The starting design is a nanobody that sits against the C-terminal part of a DUF2934 domain-containing protein from Bradyrhizobium, using all three CDR loops and some framework.

Starting nanobody: QVQLVESGGGLVQAGGSLRLSCAASGSLSRFNDVGWYRQAPGKQRELVAAIFTGGRLYYADSVKGRFTLSRDNAKNTVYLQMNSLKPEDTAVYYCNVFVGSEYWGQGTQVTVSS

Target, possibly one domain of the full protein: MQSAFIDHLSGLRRLEHQLRLARRAAALITDQATAKRLEEFAGEISLRVCRLKLESLEHETRRRAYELWERAARPHGRDAEFWLRAEREVVDQAKLGSCGG

Predicted starting complex, target first:
């Protein structure tokens, strides 16, 4: 898992850089068709960035879900409920709520 | 101010179908996630279906294959299609969403007669 986690972070930094470049280029290009294609490309990159950020939070979400579950006296059969609660906390703190939409 | 309006509950024969709706009113951003819970008399509330923030779907084993979640983002509405209903599905169903804060619907009664 450490290798896959490092790969996610490396890919995320690369995509964030590409996103900044695409947006800057779109703002400077005078040809409307080209600017529109760059904006569409930037939108696609933005969605990939969001997805990677959500994936990078999986470990934190799992840890938090486990903490909530333990505090509730380890109830049987409620794993998804604790995941939902944990995900809400972690995603809200990271300001990534719009990624799911 | 956000209000959730649940609808679609009612009385149905075993084997029948119902579609529950959960619609947001007011100044509401798109839902980050949604959970459908149910609570039968004398039982603990349980999560039966959910859409997590990344779009991943969850169904409890007791409803898997019979219930289907869907959403209409343009209407800020989530649907729970319930097929092949059983008397054991009788409960008050609640939608629960998170949009910066947690919100609950008032609940809608589903009664499945044998």
């Amino acid at each position: 898992m450490q290798s896959a986690f490092i790969d996610h972070l490396s890919g995320l930094r690369r995509l964030e850089h590409q996103l900044r470049l695409a947006r800057r280029a779109a703002a400077l290009i005078t040809d409307q068709a080209t600017a529109k294609r760059l904006e569409e490309f930037a939108g696609e990159i933005s969605l990939r960035v969001c997805r990677l950020k959500l994936e990078s939070l999986e470990h934190e979400t799992r840890r938090r879900a486990y903490e909530l579950w333990e505090r509730a006296a380890r109830p049987h059969g409620r794993d998804a409920e604790f995941w939902l609660r944990a995900e809400r906390e972690v995603v809200d703190q990271a300001k990534l709520g719009s990624c799911g939409g | 101010q956000v209000q959730l309006v649940e609808s679609g509950g009612g009385l149905v024969q075993a084997g029948g179908s119902l579609r529950l709706s959960c619609a947001a009113s007011g100044s509401l951003s798109r839902f980050n996630d949604v959970g459908w819970y149910r609570q039968a008399p004398g039982k603990q509330r349980e999560l039966v279906a959910a859409i997590f923030t990344g779009g991943r779907l969850y169904y409890a084993d007791s409803v898997k294959g019979r219930f289907t979640l869907s959403r209409d983002n343009a209407k800020n509405t989530v649907y729970l299609q319930m097929n092949s209903l059983k008397p054991e599905d009788t409960a008050v169903y609640y939608c629960n969403v998170f949009v910066g804060s947690e919100y609950w619907g008032q609940g809608t009664q589903v009664t499945v007669s044998s």

Numbering runs sequentially along each chain, without an antibody scheme. Binder D33 and E102 form salt bridges with target R88, while binder N96 hydrogen bonds to it and F98 lies against it. In CDR2, F52 rests on target W83 and L84, T53 on target L54, E87 and V91, and Y58 on target A80. All structures and outcomes here come from computation, not experiment.

## Neighbors in CDR2

What does T53A+G54L do to CDR2? This design scores above the start and becomes the parent sequence. Where glycine only grazed the target, binder L54 reaches target L57, E58, E87 and V91 and adds a backbone hydrogen bond to E87. Binder A53 keeps its own bond to E87, and a shifted pose brings binder F31 onto target L54, L96 and C99. Leucine plausibly fills unused space, though neither change is tested alone.

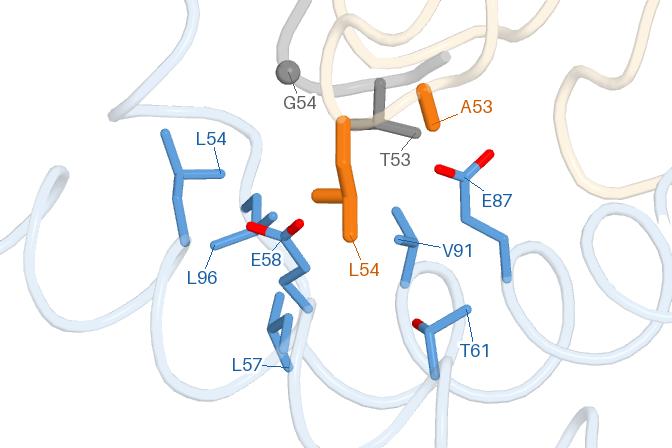
T53A+G54L is shown with old side chains in gray, new ones in orange, and target residues including L57, E58, E87 and V91 in blue. Each close-up shows one of several predicted models, with close polar atoms joined by dashes; the discussion ignores those that don't recur across predictions.

## Lysine at 54, isoleucine at 58

How does L54K+Y58I fare in the same loop? It scores far below the parent sequence, and no reliable pose emerges. Lysine might seem suited to target E58 and E87, but the leucine it replaces also touched nonpolar L57 and V91. Losing that packing, or the tyrosine's contact with target A80, could be responsible.

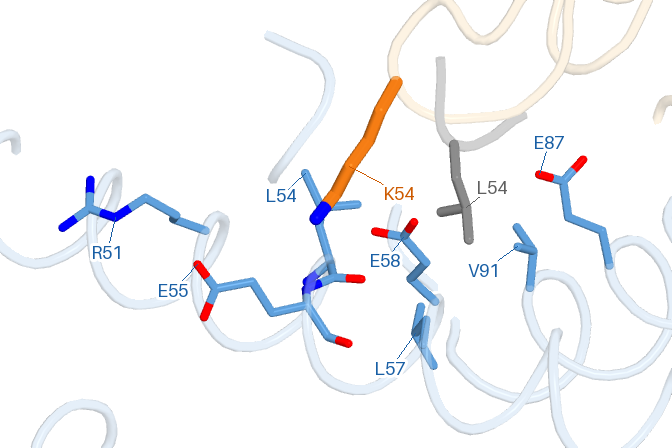
L54K is laid onto the earlier pose, near target L57, E58, E87 and V91.

## Lysine at 31

What follows from F31K in CDR1? The nanobody is predicted to bind more weakly. The ring lay against target L54, L96, C99 and G100, whereas lysine only brushes the last two. The pose moves, and binder L54 leaves target L57 and E58. This largely nonpolar patch seems to prefer a ring to a charge.

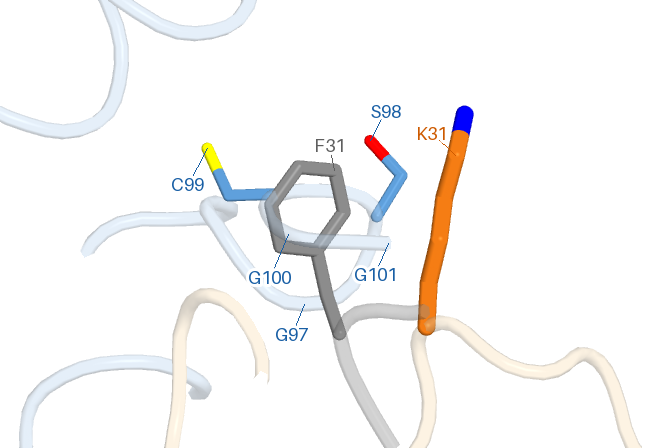
F31K appears beside target C99 and G100, with the old binder laid onto the new pose.

## Lysine at 30, tyrosine at 54

Does R30K+L54Y help or hurt? It is expected to hurt. Binder K30 loses arginine's contact with target G100, and binder Y54 touches target L54 and E87 but gives up L57, E58 and V91. Binder F31 also loses much of its packing. Tyrosine may fit here less well than leucine, but either change could carry the cost.

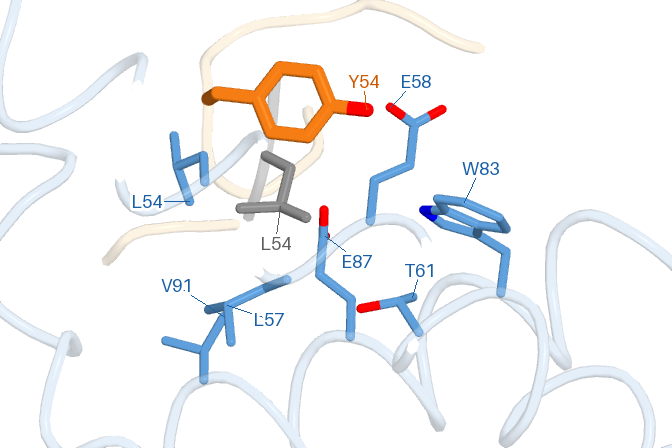
L54Y is shown among target L54, L57, E58, E87 and V91.

## Isoleucine at 53, glutamine at 96

What if two side chains grow, as in A53I+N96Q? The design scores about level with the parent sequence, which stays. In CDR3, Q96 preserves the hydrogen bond to target R88, while binder I53 adds contact with target L54. As the pose shifts, however, binder F31 leaves target L96 and C99, so gains and losses may cancel.

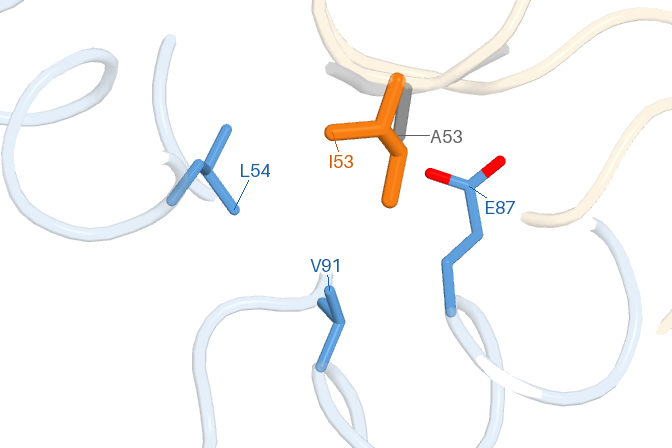
A53I is drawn with target L54, E87 and V91, the old binder laid onto the new pose.

## Arginine at 58

What does Y58R do by itself? This design is predicted to bind more tightly and becomes the parent sequence, carrying T53A+G54L+Y58R. Tyrosine touched only target A80, but arginine also reaches W83, whose aromatic ring may favor a nearby positive charge. The pose adjusts too: binder S29 hydrogen bonds to the backbone of target C99, and binder F31 trades target L96 and C99 for target L47.

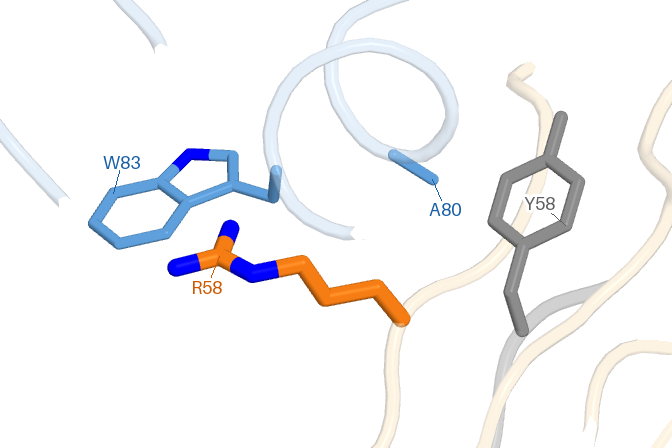
Y58R is shown beside target A80 and W83.

## Aspartate at 35, proline at 58

Where does G35D+R58P land? It scores far below the parent sequence, with no dependable pose. G35 in CDR1 sat just within reach of target L84 and R88, where aspartate may lack room. Proline removes arginine's long reach to target W83 and could also distort the binder's backbone.

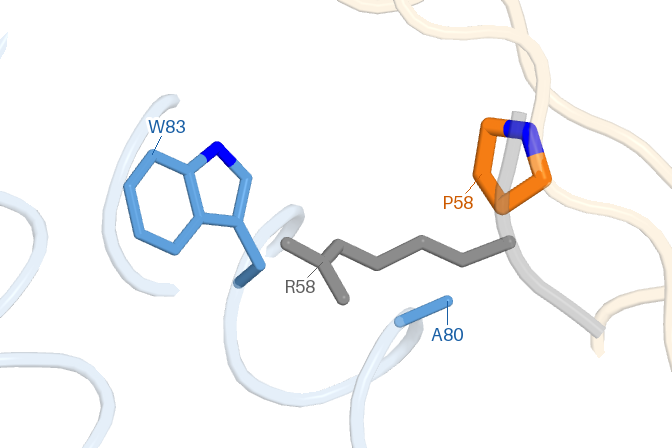
R58P appears with target A80 and W83.

## Lysine at 52, leucine at 58

Suppose the positive charge moves along CDR2 through F52K+R58L: what then? Much weaker binding is predicted, and the placement becomes uncertain. Binder F52 covered target W83, L84 and E87, a mostly nonpolar patch where burying lysine is probably costly. The loss of binder R58 may add to the damage.

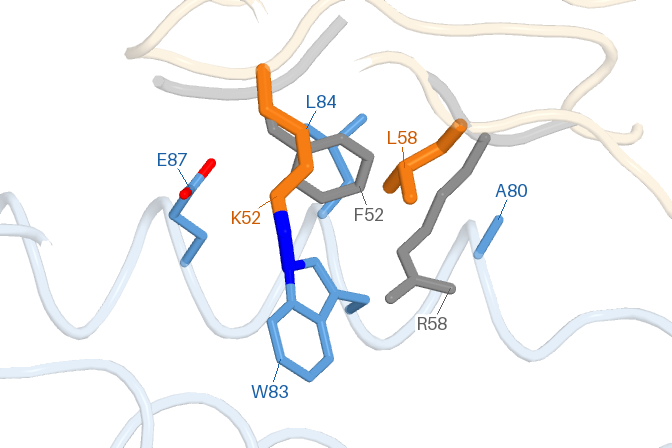
F52K+R58L is drawn against target A80, W83, L84 and E87.

## Tyrosine at 31

Does the hydroxyl added by F31Y matter? Predicted binding is essentially unchanged, and the parent sequence keeps F31. Tyrosine retains contact with target L47, C50, R51 and L54, gains a hydrogen bond to the backbone of that L47, and loses G100. The ring common to both residues seems to do the useful work.

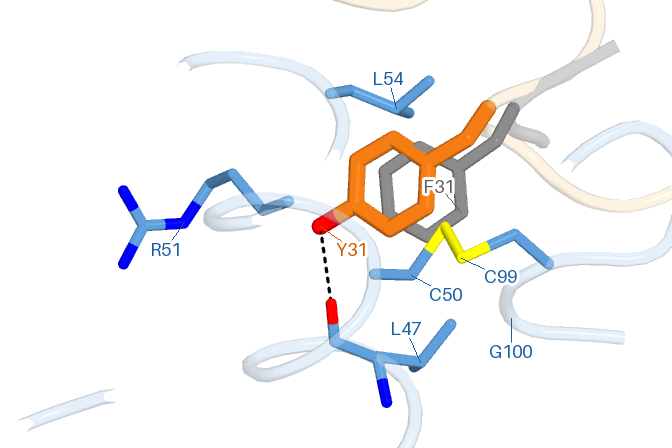
F31Y is shown with target L47, C50, R51 and L54.

## Leucine at 52, tyrosine at 58

How does F52L+R58Y compare? The pair is expected to hurt badly. Binder L52 only skims target W83, L84 and E87, which phenylalanine covered, and binder Y58 loses W83. The pose shifts, breaking the bond from binder S29 to target C99. Undoing the helpful Y58R likely explains some of the drop, leaving leucine's share unclear.

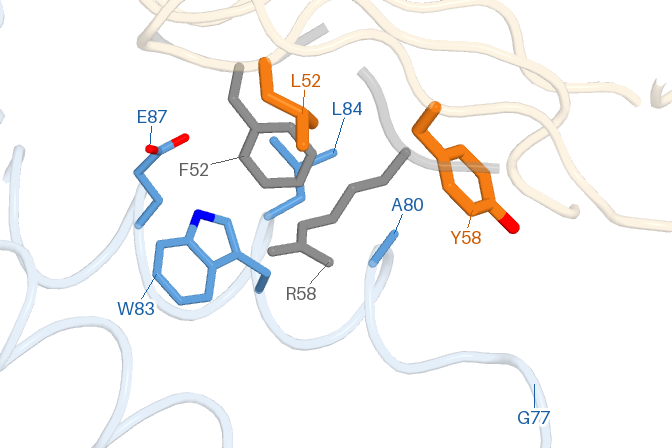
F52L+R58Y appears near target A80, W83, L84 and E87.

## Serine at 32, leucine at 52

And what of N32S+F52L? It scores about the same as the parent sequence and is not carried forward. Binder S32 loses asparagine's hydrogen bond to the backbone of target G97, while binder D61 gains a backbone bond with target G77. With R58 present, binder L52 now sits against target W83, L84 and E87, suggesting that leucine's fit depends on its neighbors.

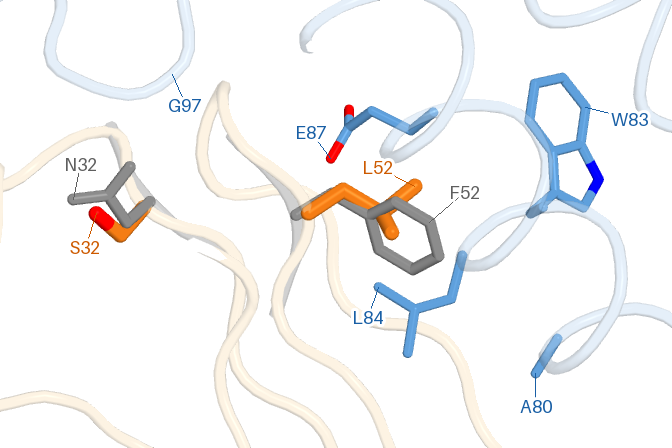
N32S+F52L is drawn with target W83, L84, E87 and G97.

## Leucine at 98

What happens when F98L makes the same swap in CDR3? The design is predicted to bind much more weakly. Phenylalanine spanned target R88 and D92, but leucine reaches only R88, and binder S29 also loses its bond to target C99. A broad, flat ring probably covers this stretch of helix better than a branched chain.

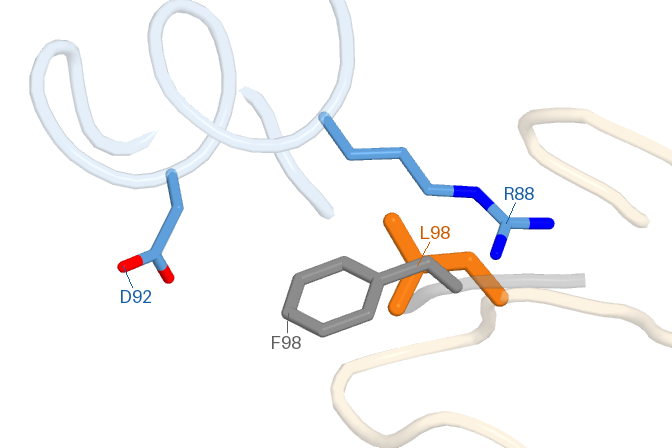
F98L is shown beside target R88 and D92.

## Isoleucine at 33

Is D33I a gain or a loss for CDR1? It scores far below the parent sequence, and no pose can be trusted. Aspartate sat near the like charge of target E87, but it also touched L84 and formed a salt bridge with R88. That bridge, which isoleucine cannot make, appears to outweigh any repulsion.

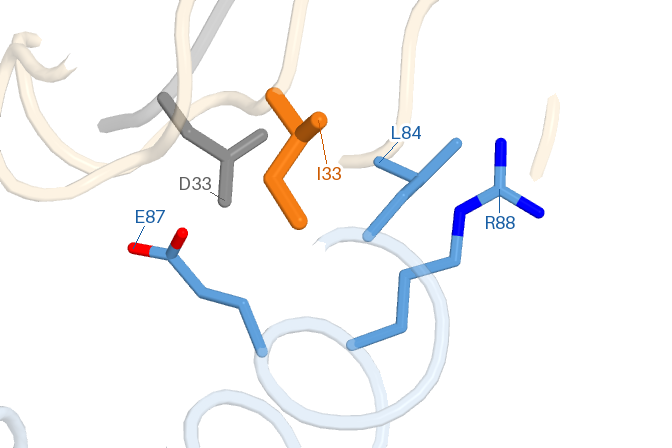
D33I appears among target L84, E87 and R88.

## Tyrosine at 58, isoleucine at 98

What comes of R58Y+F98I? Binding is predicted to be far weaker. Binder Y58 keeps target A80 but loses W83, and binder I98 keeps target R88 but loses D92. Both losses echo earlier designs, and a new contact from binder R56 to target W83 apparently cannot make up for them.

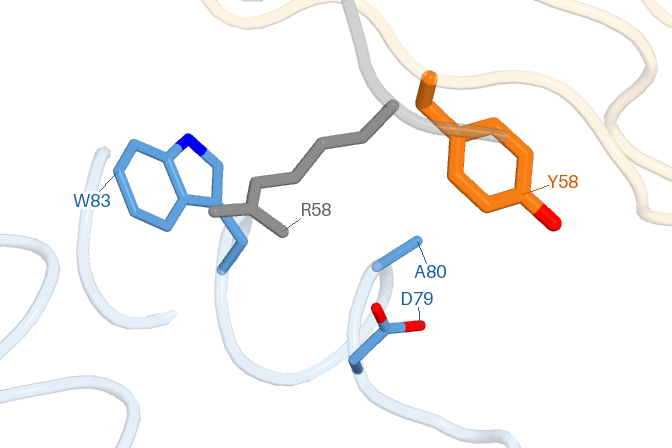
R58Y is drawn with target D79, A80 and W83.

## Tryptophan at 52, aspartate at 58

How do the larger ring and reversed charge of F52W+R58D perform? Together they are expected to hurt greatly. Despite its size, binder W52 touches only target W83, giving up L84 and E87. Binder D58 retains only target A80, and its negative charge may be unwelcome on a helix that carries E81 and E87.

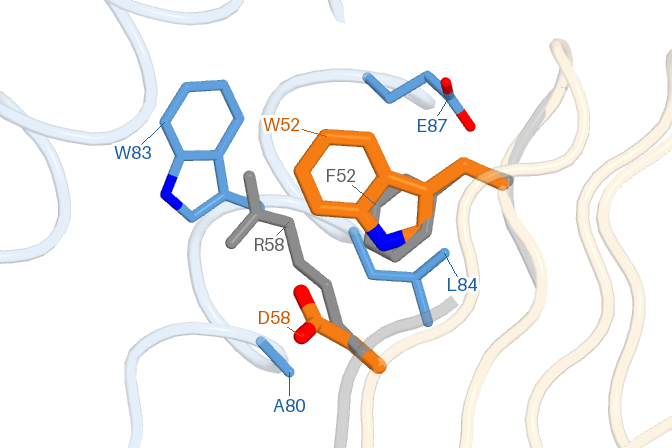
F52W+R58D is shown against target A80, W83, L84 and E87.

## Phenylalanine at 53, aspartate at 97

What about A53F+V97D, across CDR2 and CDR3? This design scores far below the parent sequence and finds no convincing pose. Binder A53 lay against target L54 with its backbone bonded to E87, where a ring may be too bulky. Binder V97 scarcely met target R88, so contacts say little about that change, though aspartate might disturb the nanobody's own fold.

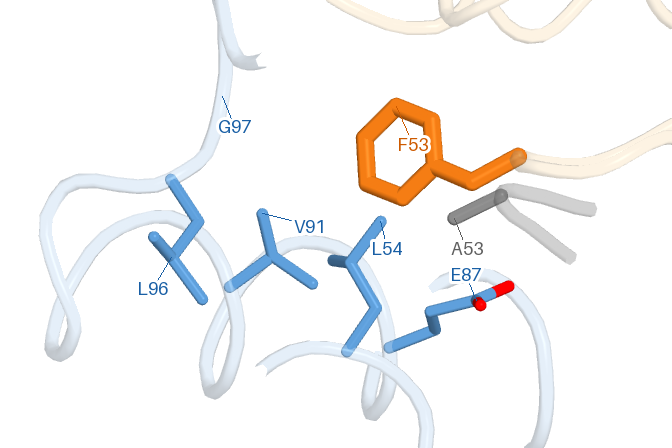
A53F appears near target L54, E87 and V91.

## Methionine at 50

What does a longer side chain bring to CDR2 in A50M? Predicted binding weakens sharply, and the nanobody has no well-defined placement. Alanine already touched target L84, so methionine probably crowds a spot with room for little more than a methyl group.

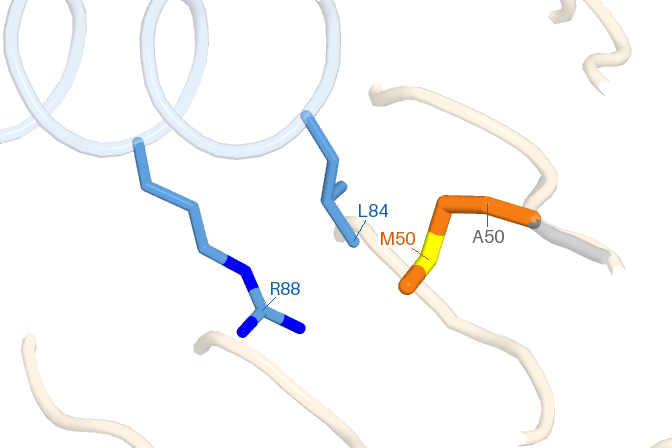
A50M is laid onto the earlier pose beside target L84 and R88.

## Leucine at 52, isoleucine at 53

What happens when two familiar changes meet in F52L+A53I? The design scores above the parent sequence and replaces it. Binder L52 keeps target W83, L84 and E87, while binder I53 holds the backbone bond and extends its packing from target L54 to E87 and V91. Binder D61 also bonds to the backbone of target G77. Neither change brought a gain with other partners, so the benefit may depend on how they fit together alongside binder R58.

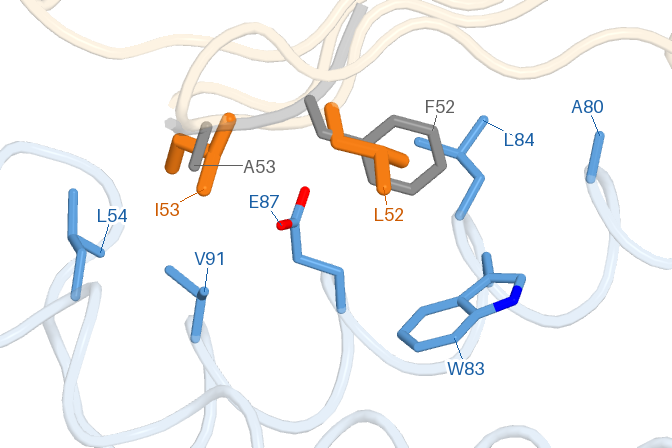
F52L+A53I is drawn with target L54, W83, L84, E87 and V91.

## What the target favors

That design is the best overall. It differs from the start by F52L+T53I+G54L+Y58R, scores far above it, and has a confidently predicted interface.

Final nanobody: QVQLVESGGGLVQAGGSLRLSCAASGSLSRFNDVGWYRQAPGKQRELVAAILILGRLRYADSVKGRFTLSRDNAKNTVYLQMNSLKPEDTAVYYCNVFVGSEYWGQGTQVTVSS

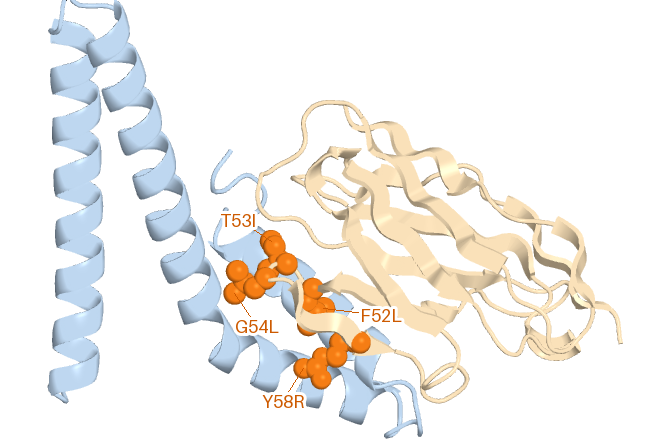
The whole final complex shows the target in pale blue and the binder in pale orange, with side chains that differ from the start as orange spheres.

The predictions favor keeping the group around target R88: an acidic binder D33 for the salt bridge and an aromatic F98 that also reaches target D92. Binder N96 and E102 complete it, though E102 is never varied.

In CDR2, they favor nonpolar side chains of moderate size. Binder L52 and I53 cover target W83, L84, E87 and V91, and binder L54 ends up against target R51, L54 and E55. Beside them, the binder does best with a small alanine at 50 and an arginine at 58 that reaches target W83. In CDR1, position 31 suits either phenylalanine or tyrosine.

The predictions disfavor lysine at binder position 31, isoleucine at 33, methionine at 50 and leucine at 98, as well as giving up R58. Designs with lysine at 52 or 54, aspartate at 35 or 97, or bulkier rings at 52 to 54 also score lower, although that evidence comes only from paired changes.